Mutating a minibinder against ribosomal protein uS11

The target was small ribosomal subunit protein uS11 from Nostoc sp.: MARQPTKKSGSKKQKRNVPNGMAYIQSTFNNSIVTITDQNGDVISWASAGSSGFKGAKKGTPFAAQTAAESAARRAIDQGMRQIEVMVSGPGAGRETAIRALQGAGLEITLIRDITPIPHNGCRPPKRRRV

The starting binder was: GYSPEERRLYRRLVELLEDLARRMNRIMDRFAIEGEDDEAMIREFDELYMRVVSEPEFRRVMREVARR

Predicted complex (target, then binder):
């Protein structure tokens, strides 16, 4: 709804000659959160499925993740951000739709990293110990 | 893959964000029972989020991820 980014038409494009910002996409069964920071790691924009109006089981869907990403990206662009590196954690389908939403909102993605805390190389689980 | 230090850093970040998401879910559940004021719920989200991202460990983790 608030796609009216600002008083627009005023060359608000405050293109800073700063390096890229970072975007963090975290999807869970119960919520999706997108956080955007500057290069120092200070949060400049965020949104979640809940803050975007999704309730109940819908909060964990790929569509909810997409909506959160669109919201966070628009706010970051309003503050002059142009390029981001993306850190994703969670299912591929949800992450892909959120990544595309960041691009669709106008951010240029320079790097994508999967930081999901799961074992790579084969079937080595991250935690095998039983109580 | 990532170095052991990077794995620990990213795992910590994901843990912090998952905990934040769980806390937000608890807020949403409470508002579904007690009230329907979306603005008040969103204000609680903002307060929770700002408190979490202001914590020293959260800031340190985010700075290290950004610096790498």

Every structure and every effect on binding described here was computed, not measured.

The first mutant combined M28W in binder helix 1 with V53Y in helix 2. Met28 had rested against the target's Asn31, Gly50 and Lys59, and Val53 against its Val43. The modelled interaction got weaker, and the starting design remained the incumbent. The mutant could not be placed reliably; one or both rings may have been too bulky.

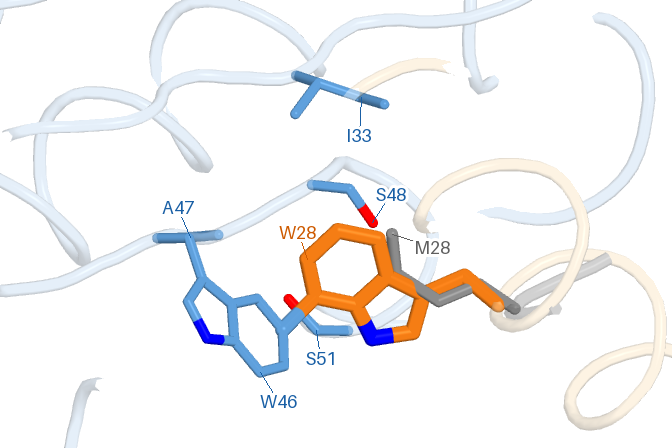
M28W, with the old binder overlaid on the new pose, the old side chain gray, the new one orange, and target Ile33, Trp46 and Ser51 blue. Only one of the repeated predictions is pictured each time, with dashes for its possible hydrogen bonds; a bond that most other predictions lack is treated as absent in the text.

Next came R7E and L17F in helix 1, where Arg7 had no lasting partner and Leu17 lay against target Gln26. Predicted affinity was higher, and both swaps were kept. Glu7 only grazed target Ile118, while Phe17 spread across the target's strand residues Tyr24, Gln26 and Thr35. The broad ring probably covered that surface better, although other binder residues lost packing there.

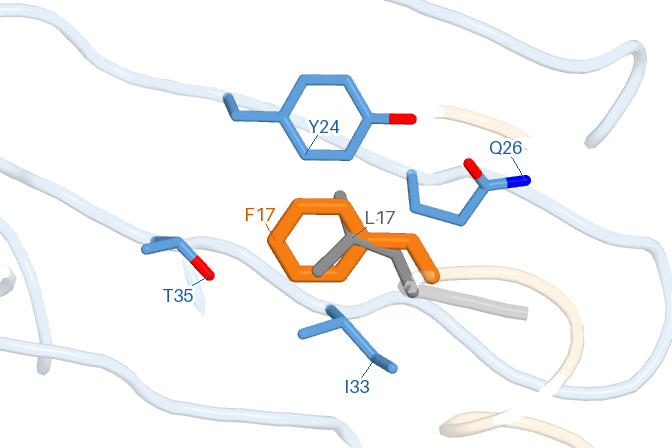
L17F beside target Tyr24, Gln26, Ile33 and Thr35.

M24N replaced a helix 1 methionine that leaned on target Ile33 and Trp46. It scored below the incumbent. Asn24 still met Ile33 but not Trp46, and binder Leu20 came away from target Ile33. An amide may be costly to strip of water beside such nonpolar side chains.

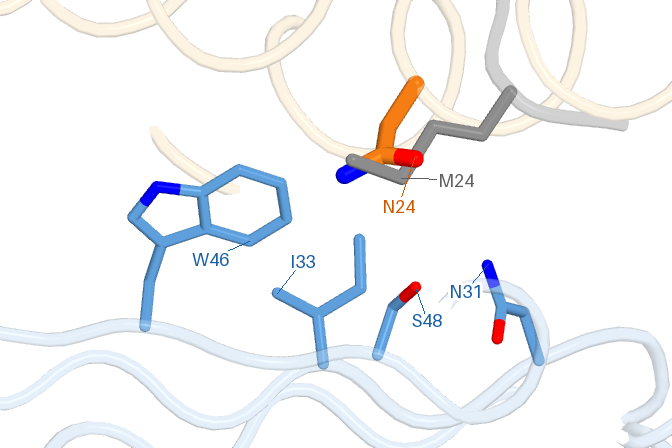
M24N near target Asn31, Ile33 and Trp46.

Y10V and M41H were tried together. Tyr10, in helix 1, hydrogen-bonded to target Arg113 and covered Ile115; Met41, in helix 2, brushed target Gly50 and Lys55. Predicted affinity was far lower. No trustworthy pose emerged, so the cause could have been the missing tyrosine, the more polar histidine or both.

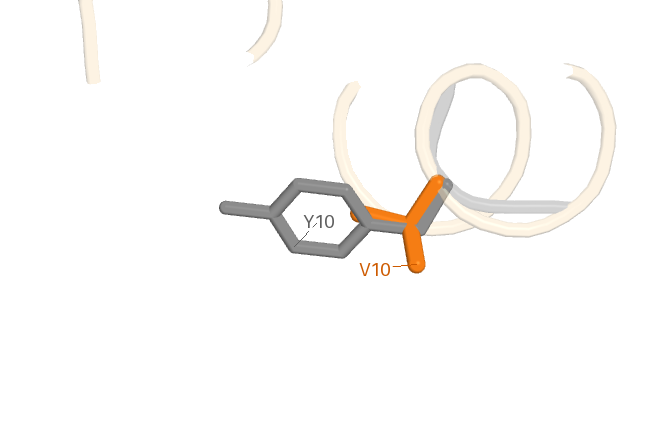
Y10V, with the old binder overlaid on the new pose and no target residue close enough to draw.

M28S shortened the binder side chain lying against target Asn31 and Lys59. The mutant scored about level with the incumbent and was not kept. Ser28 stayed against Lys59 and hydrogen-bonded to it, suggesting that a polar contact could stand in for methionine's bulk.

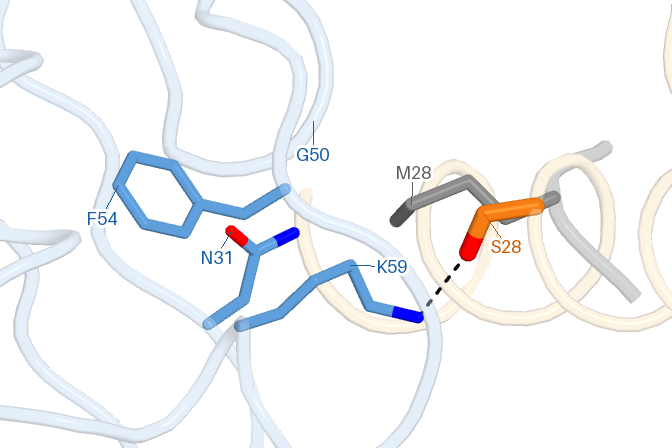
M28S with target Asn31, Gly50 and Lys59.

In N25R, the residue replaced was a helix 1 asparagine that skimmed target Asn30 and Asn31. The modelled interaction got weaker. Arg25 gained packing and a hydrogen bond with Asn30, while binder Val53 left target Val43. These contacts did not clearly explain the decline.

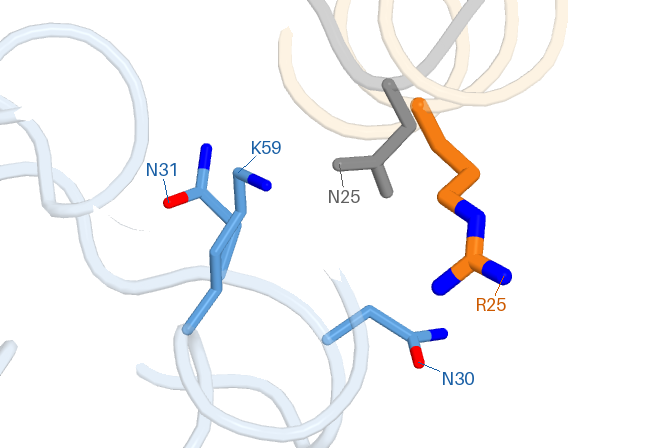
N25R near target Asn30, Asn31 and Lys59.

M28Q, D38Y and R63N altered all three binder helices. Met28 touched target Asn31 and Lys59, while binder Asp38 and Arg63 formed salt bridges with target Lys55 and Asp42, respectively. Predicted affinity was slightly lower. Gln28 hydrogen-bonded to target Lys59 and the Phe54 backbone, and Tyr38 and Asn63 to the target backbone at Ser51 and Asn40. Those neutral bonds may have nearly made up for the lost charge pairs.

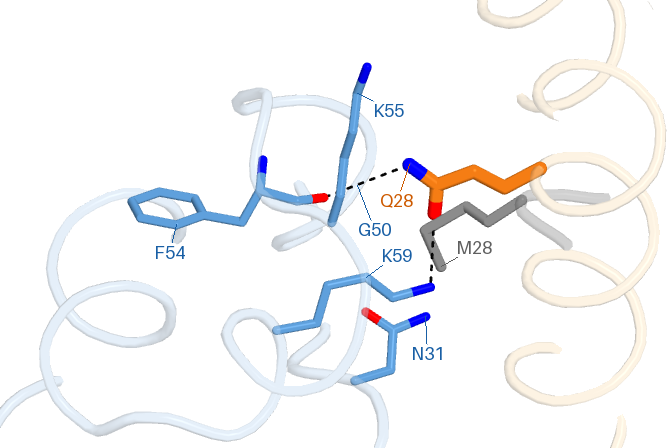
M28Q beside target Phe54, Lys55 and Lys59.

E7R restored the binder's original arginine where Glu7 grazed target Ile118. Predicted affinity was essentially unchanged, and Glu7 stayed. Arginine made the same faint contact, so charge seemed unimportant here, and the earlier gain could be assigned to L17F.

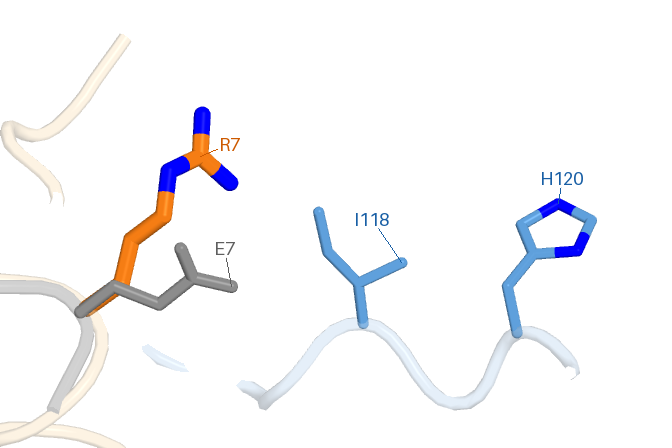
E7R near target Ile118 and His120.

E7N was then paired with M41D. Both old side chains made only glancing contact, Glu7 with target Ile118 and Met41 with target Gly50 and Lys55. The pair scored below the incumbent. Asn7 settled against target Ile118 and His120, Asp41 found no steady partner, and binder Leu20 and Met24 lost target Ile33. As position 7 had tolerated a charge reversal, the aspartate was the likelier cause, though it was not tested alone.

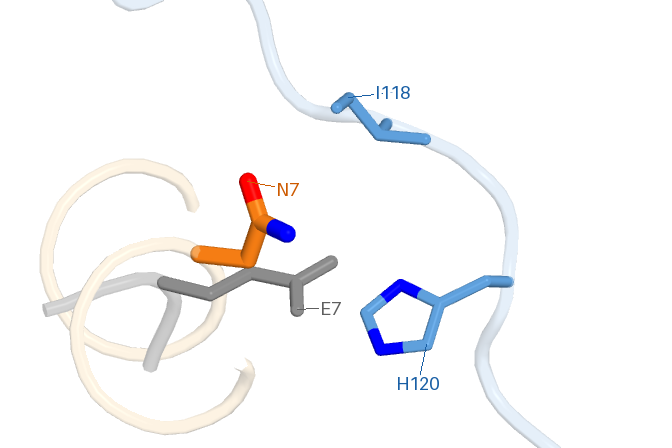
E7N with target Ile118 and His120.

M24S and R43I replaced the binder methionine on target Ile33 and Trp46 and a helix 2 arginine with no stable target contact. The modelled interaction held about steady, and neither swap was adopted. Ser24 just reached target Asn31 and Ile33, Ile43 stayed clear, and the backbone of binder Ala21 hydrogen-bonded to Asn31. Serine may fit more easily than asparagine, or R43I may have offset a loss.

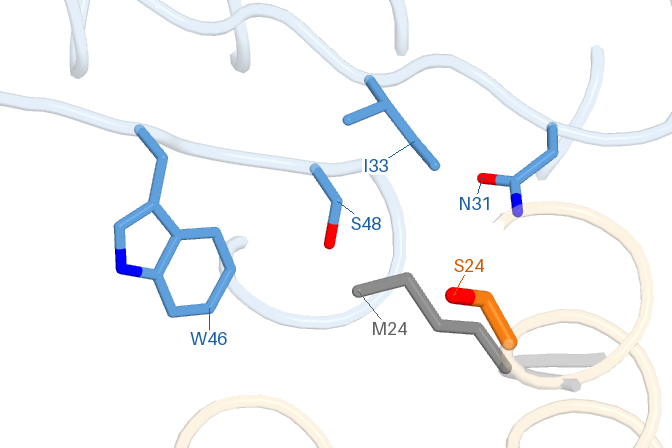
M24S near target Asn31, Ile33 and Trp46.

V14T introduced a hydroxyl in helix 1, where Val14 sat against target Ile115 and Pro117. Predicted affinity was slightly higher, making this the incumbent. Thr14 kept the Pro117 contact and hydrogen-bonded to target Ser89. Being shaped much like valine, threonine probably added the bond with little disturbance.

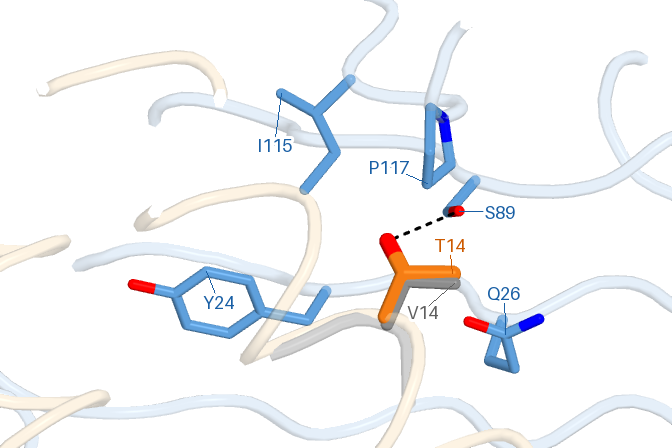
V14T among target Ser89, Ile115 and Pro117.

A66L enlarged a helix 3 alanine in light contact with target Met22, Tyr24 and the loop from Gln39 to Gly41. It scored below the incumbent. Leu66 did pack against Met22, so the contacts offered no clear reason, though the larger side chain may have crowded the loop.

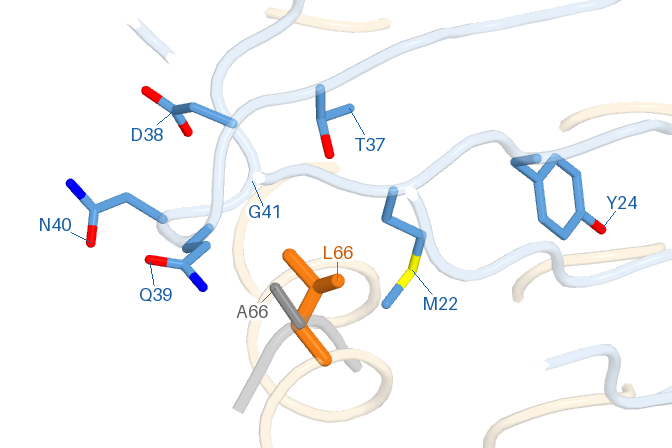
A66L beside target Met22, Tyr24, Gln39, Asn40 and Gly41.

Y10F and Y49F removed two binder hydroxyls. Tyr10 hydrogen-bonded to target Arg113 and lay on Ile115; Tyr49, in helix 2, bonded to target Thr35 and lay on Val43 and Trp46. Predicted affinity hardly moved, and the tyrosines stayed. Both phenylalanines preserved the packing, with Phe49 also resting on Thr35, so the rings apparently mattered more than the hydrogen bonds.

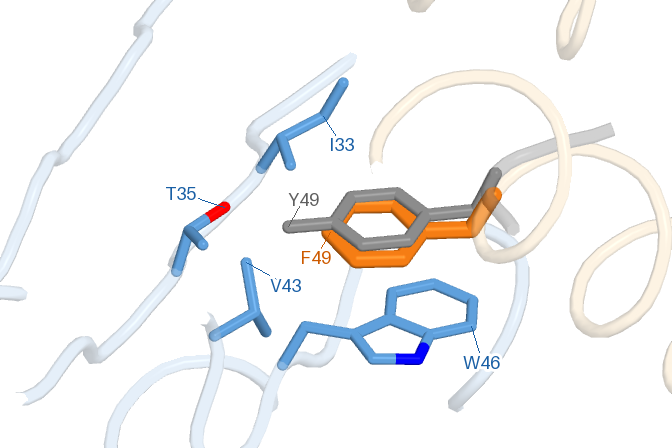
Y49F with target Thr35, Val43 and Trp46.

R11L, M62Q and R68E followed. Arg11 in helix 1 lay along target Pro117 and hydrogen-bonded to the Ile118 backbone, Met62 in helix 3 met target Tyr24 and Gly41, and the terminal Arg68 brushed target Arg113. The modelled interaction got much weaker. With no dependable pose, the effects of a lost backbone bond, reduced nonpolar packing and a more negative binder could not be separated.

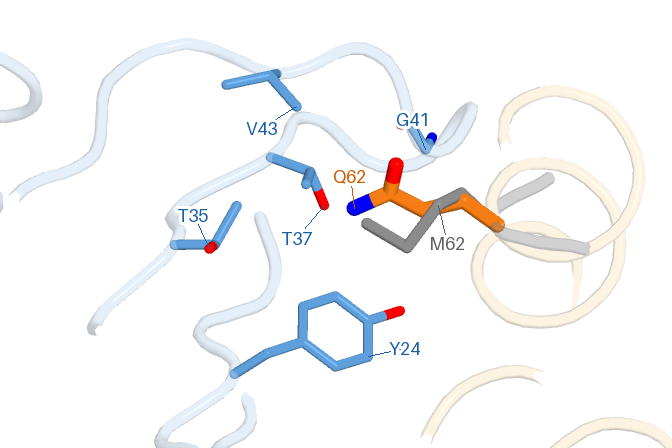
M62Q near target Tyr24, Gly41 and Val43.

Y49F returned alongside T14V. Binder Thr14 hydrogen-bonded to target Ser89 and touched Pro117, while Tyr49 still engaged target Thr35, Val43 and Trp46. The mutant roughly tied with the incumbent, which was retained. Val14 regained target Ile115, and Phe49 again traded its bond for packing. Neither hydroxyl looked essential, consistent with the small benefit of V14T.

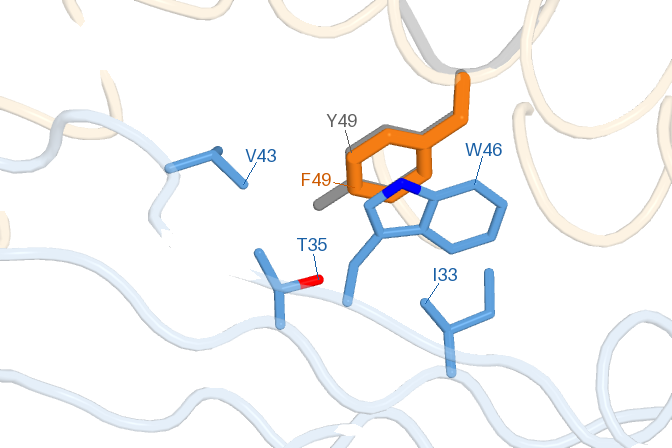
Y49F among target Ile33, Thr35, Val43 and Trp46.

Y2F, F45L and V65A each trimmed a binder side chain. Tyr2, in the opening loop, hydrogen-bonded to the backbone of target Asp114; Phe45 in helix 2 covered target Gly50 and Ser51; and Val65 in helix 3 touched target Tyr24 and Met87. The modelled interaction got stronger, and all three swaps were carried forward. Phe2 lay against target Arg113 and Ile115, Leu45 kept Gly50, and Ala65 kept Tyr24. Binder Met41 and Asp46 also gained packing on target Lys55 and Trp46, respectively. Helix 2 may have seated more closely, but no single swap could take the credit.

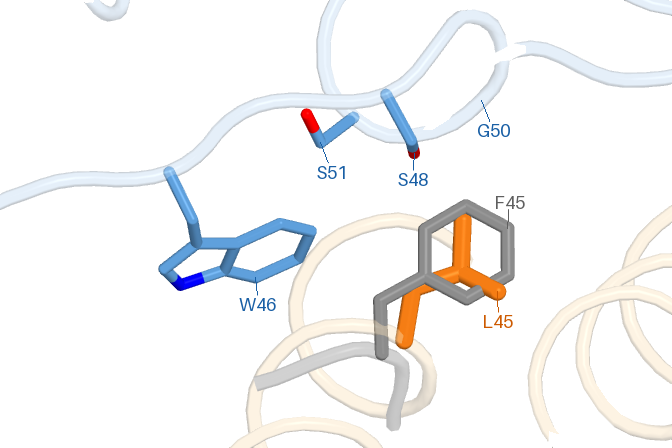
F45L beside target Trp46, Gly50 and Ser51.

A21I came with F58M and R67A. Ala21 in helix 1 lightly touched target Thr28, Asn31 and Ile33, whereas Phe58 and Arg67 in helix 3 had no persistent target contacts. Predicted affinity was lower. Ile21 pressed against target Gln26, Thr28 and Ile33, the other two stayed off the target, and binder Asp29 lost its salt bridge to target Lys59. The branched side chain may have shifted helix 1, although an effect on the binder's own fold was also possible.

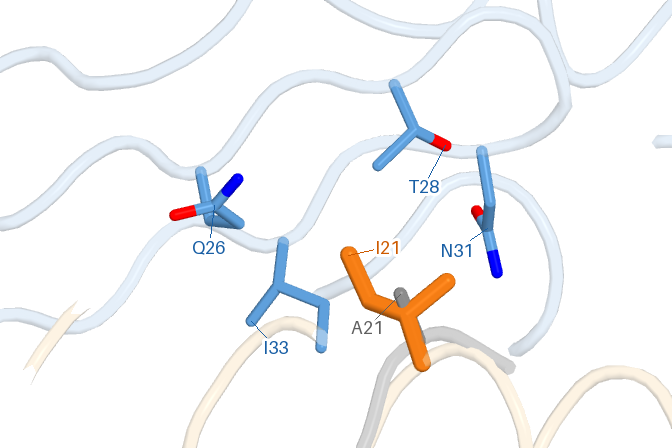
A21I with target Gln26, Thr28 and Ile33.

Y10M and L13V changed neighbouring turns of helix 1, where Tyr10 engaged target Arg113 and Ile115 and Leu13 met target Tyr24. This mutant scored below the incumbent. Both new residues touched Ile115 and Val13 kept Tyr24, but the Arg113 bond vanished, binder Phe2 left Ile115, and binder Thr14 left target Ser89. Since phenylalanine had been tolerated at position 10, loss of the ring was a plausible cause, with L13V possibly contributing.

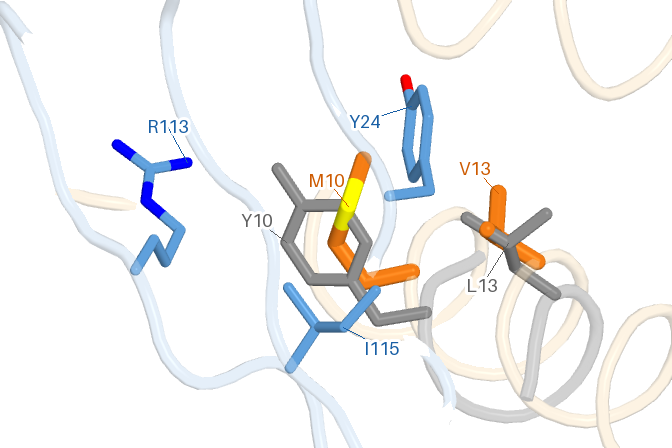
Y10M and L13V near target Tyr24, Arg113 and Ile115.

A21W, D38W and M41Q replaced the binder alanine beside target Thr28, Asn31 and Ile33, along with the aspartate and methionine that held target Lys55 by a salt bridge and by packing. Predicted affinity was much lower. Trp21 lay against target Asn30, Asn31 and Ile33, but Trp38 and Gln41 merely skimmed target Ser51 and Gly50, and binder Leu20 and Met24 lost Ile33. A wedge at position 21 and the release of Lys55 could both have contributed.

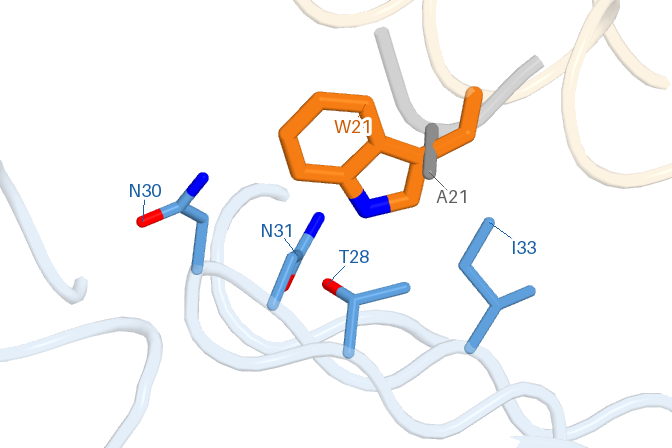
A21W beside target Thr28, Asn30, Asn31 and Ile33.

The best design carried Y2F, R7E, V14T, L17F, F45L and V65A. It scored far above the start, and its interface was predicted with moderate confidence.

Its sequence was: GFSPEEERLYRRLTELFEDLARRMNRIMDRFAIEGEDDEAMIRELDELYMRVVSEPEFRRVMREAARR

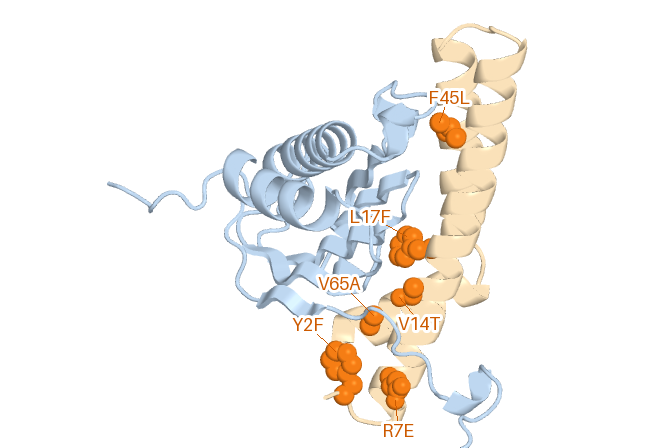
The final complex, with the target pale blue, the binder pale orange and side chains that differ from the start as orange spheres.

The predictions favored a binder anchored along helix 1. The clearest preference was for phenylalanine at 17, spanning target Tyr24, Gln26 and Thr35. Aromatic rings at binder positions 10 and 49 suited target Ile115 and Trp46, with their hydroxyls optional, while threonine at 14, facing target Ser89, added a little. Binder Phe2, Leu45 and Ala65 were favored as a set. Around these, nonpolar residues at 20 and 24 covered target Ile33, methionines at 41 and 62 met target Lys55 and Tyr24, and Arg11 reached the target's Ile118 backbone. Binder Asp29, Asp38 and Arg63 supplied charges opposite target Lys59, Lys55 and Asp42. Position 7 accepted either charge, and position 28 accepted serine.

The predictions argued against asparagine at binder position 24, arginine at 25 and leucine at 66. Less certainly, because the swaps came in groups, they disfavored bulk at 21, polar replacements at 41, loss of the ring at 10, large rings at 28 and 53 together, and the combination of R11L, M62Q and R68E. A larger side chain often gained local contacts while predicted affinity fell, so the favored designs appeared to be those that fitted without unseating the rest of the interface.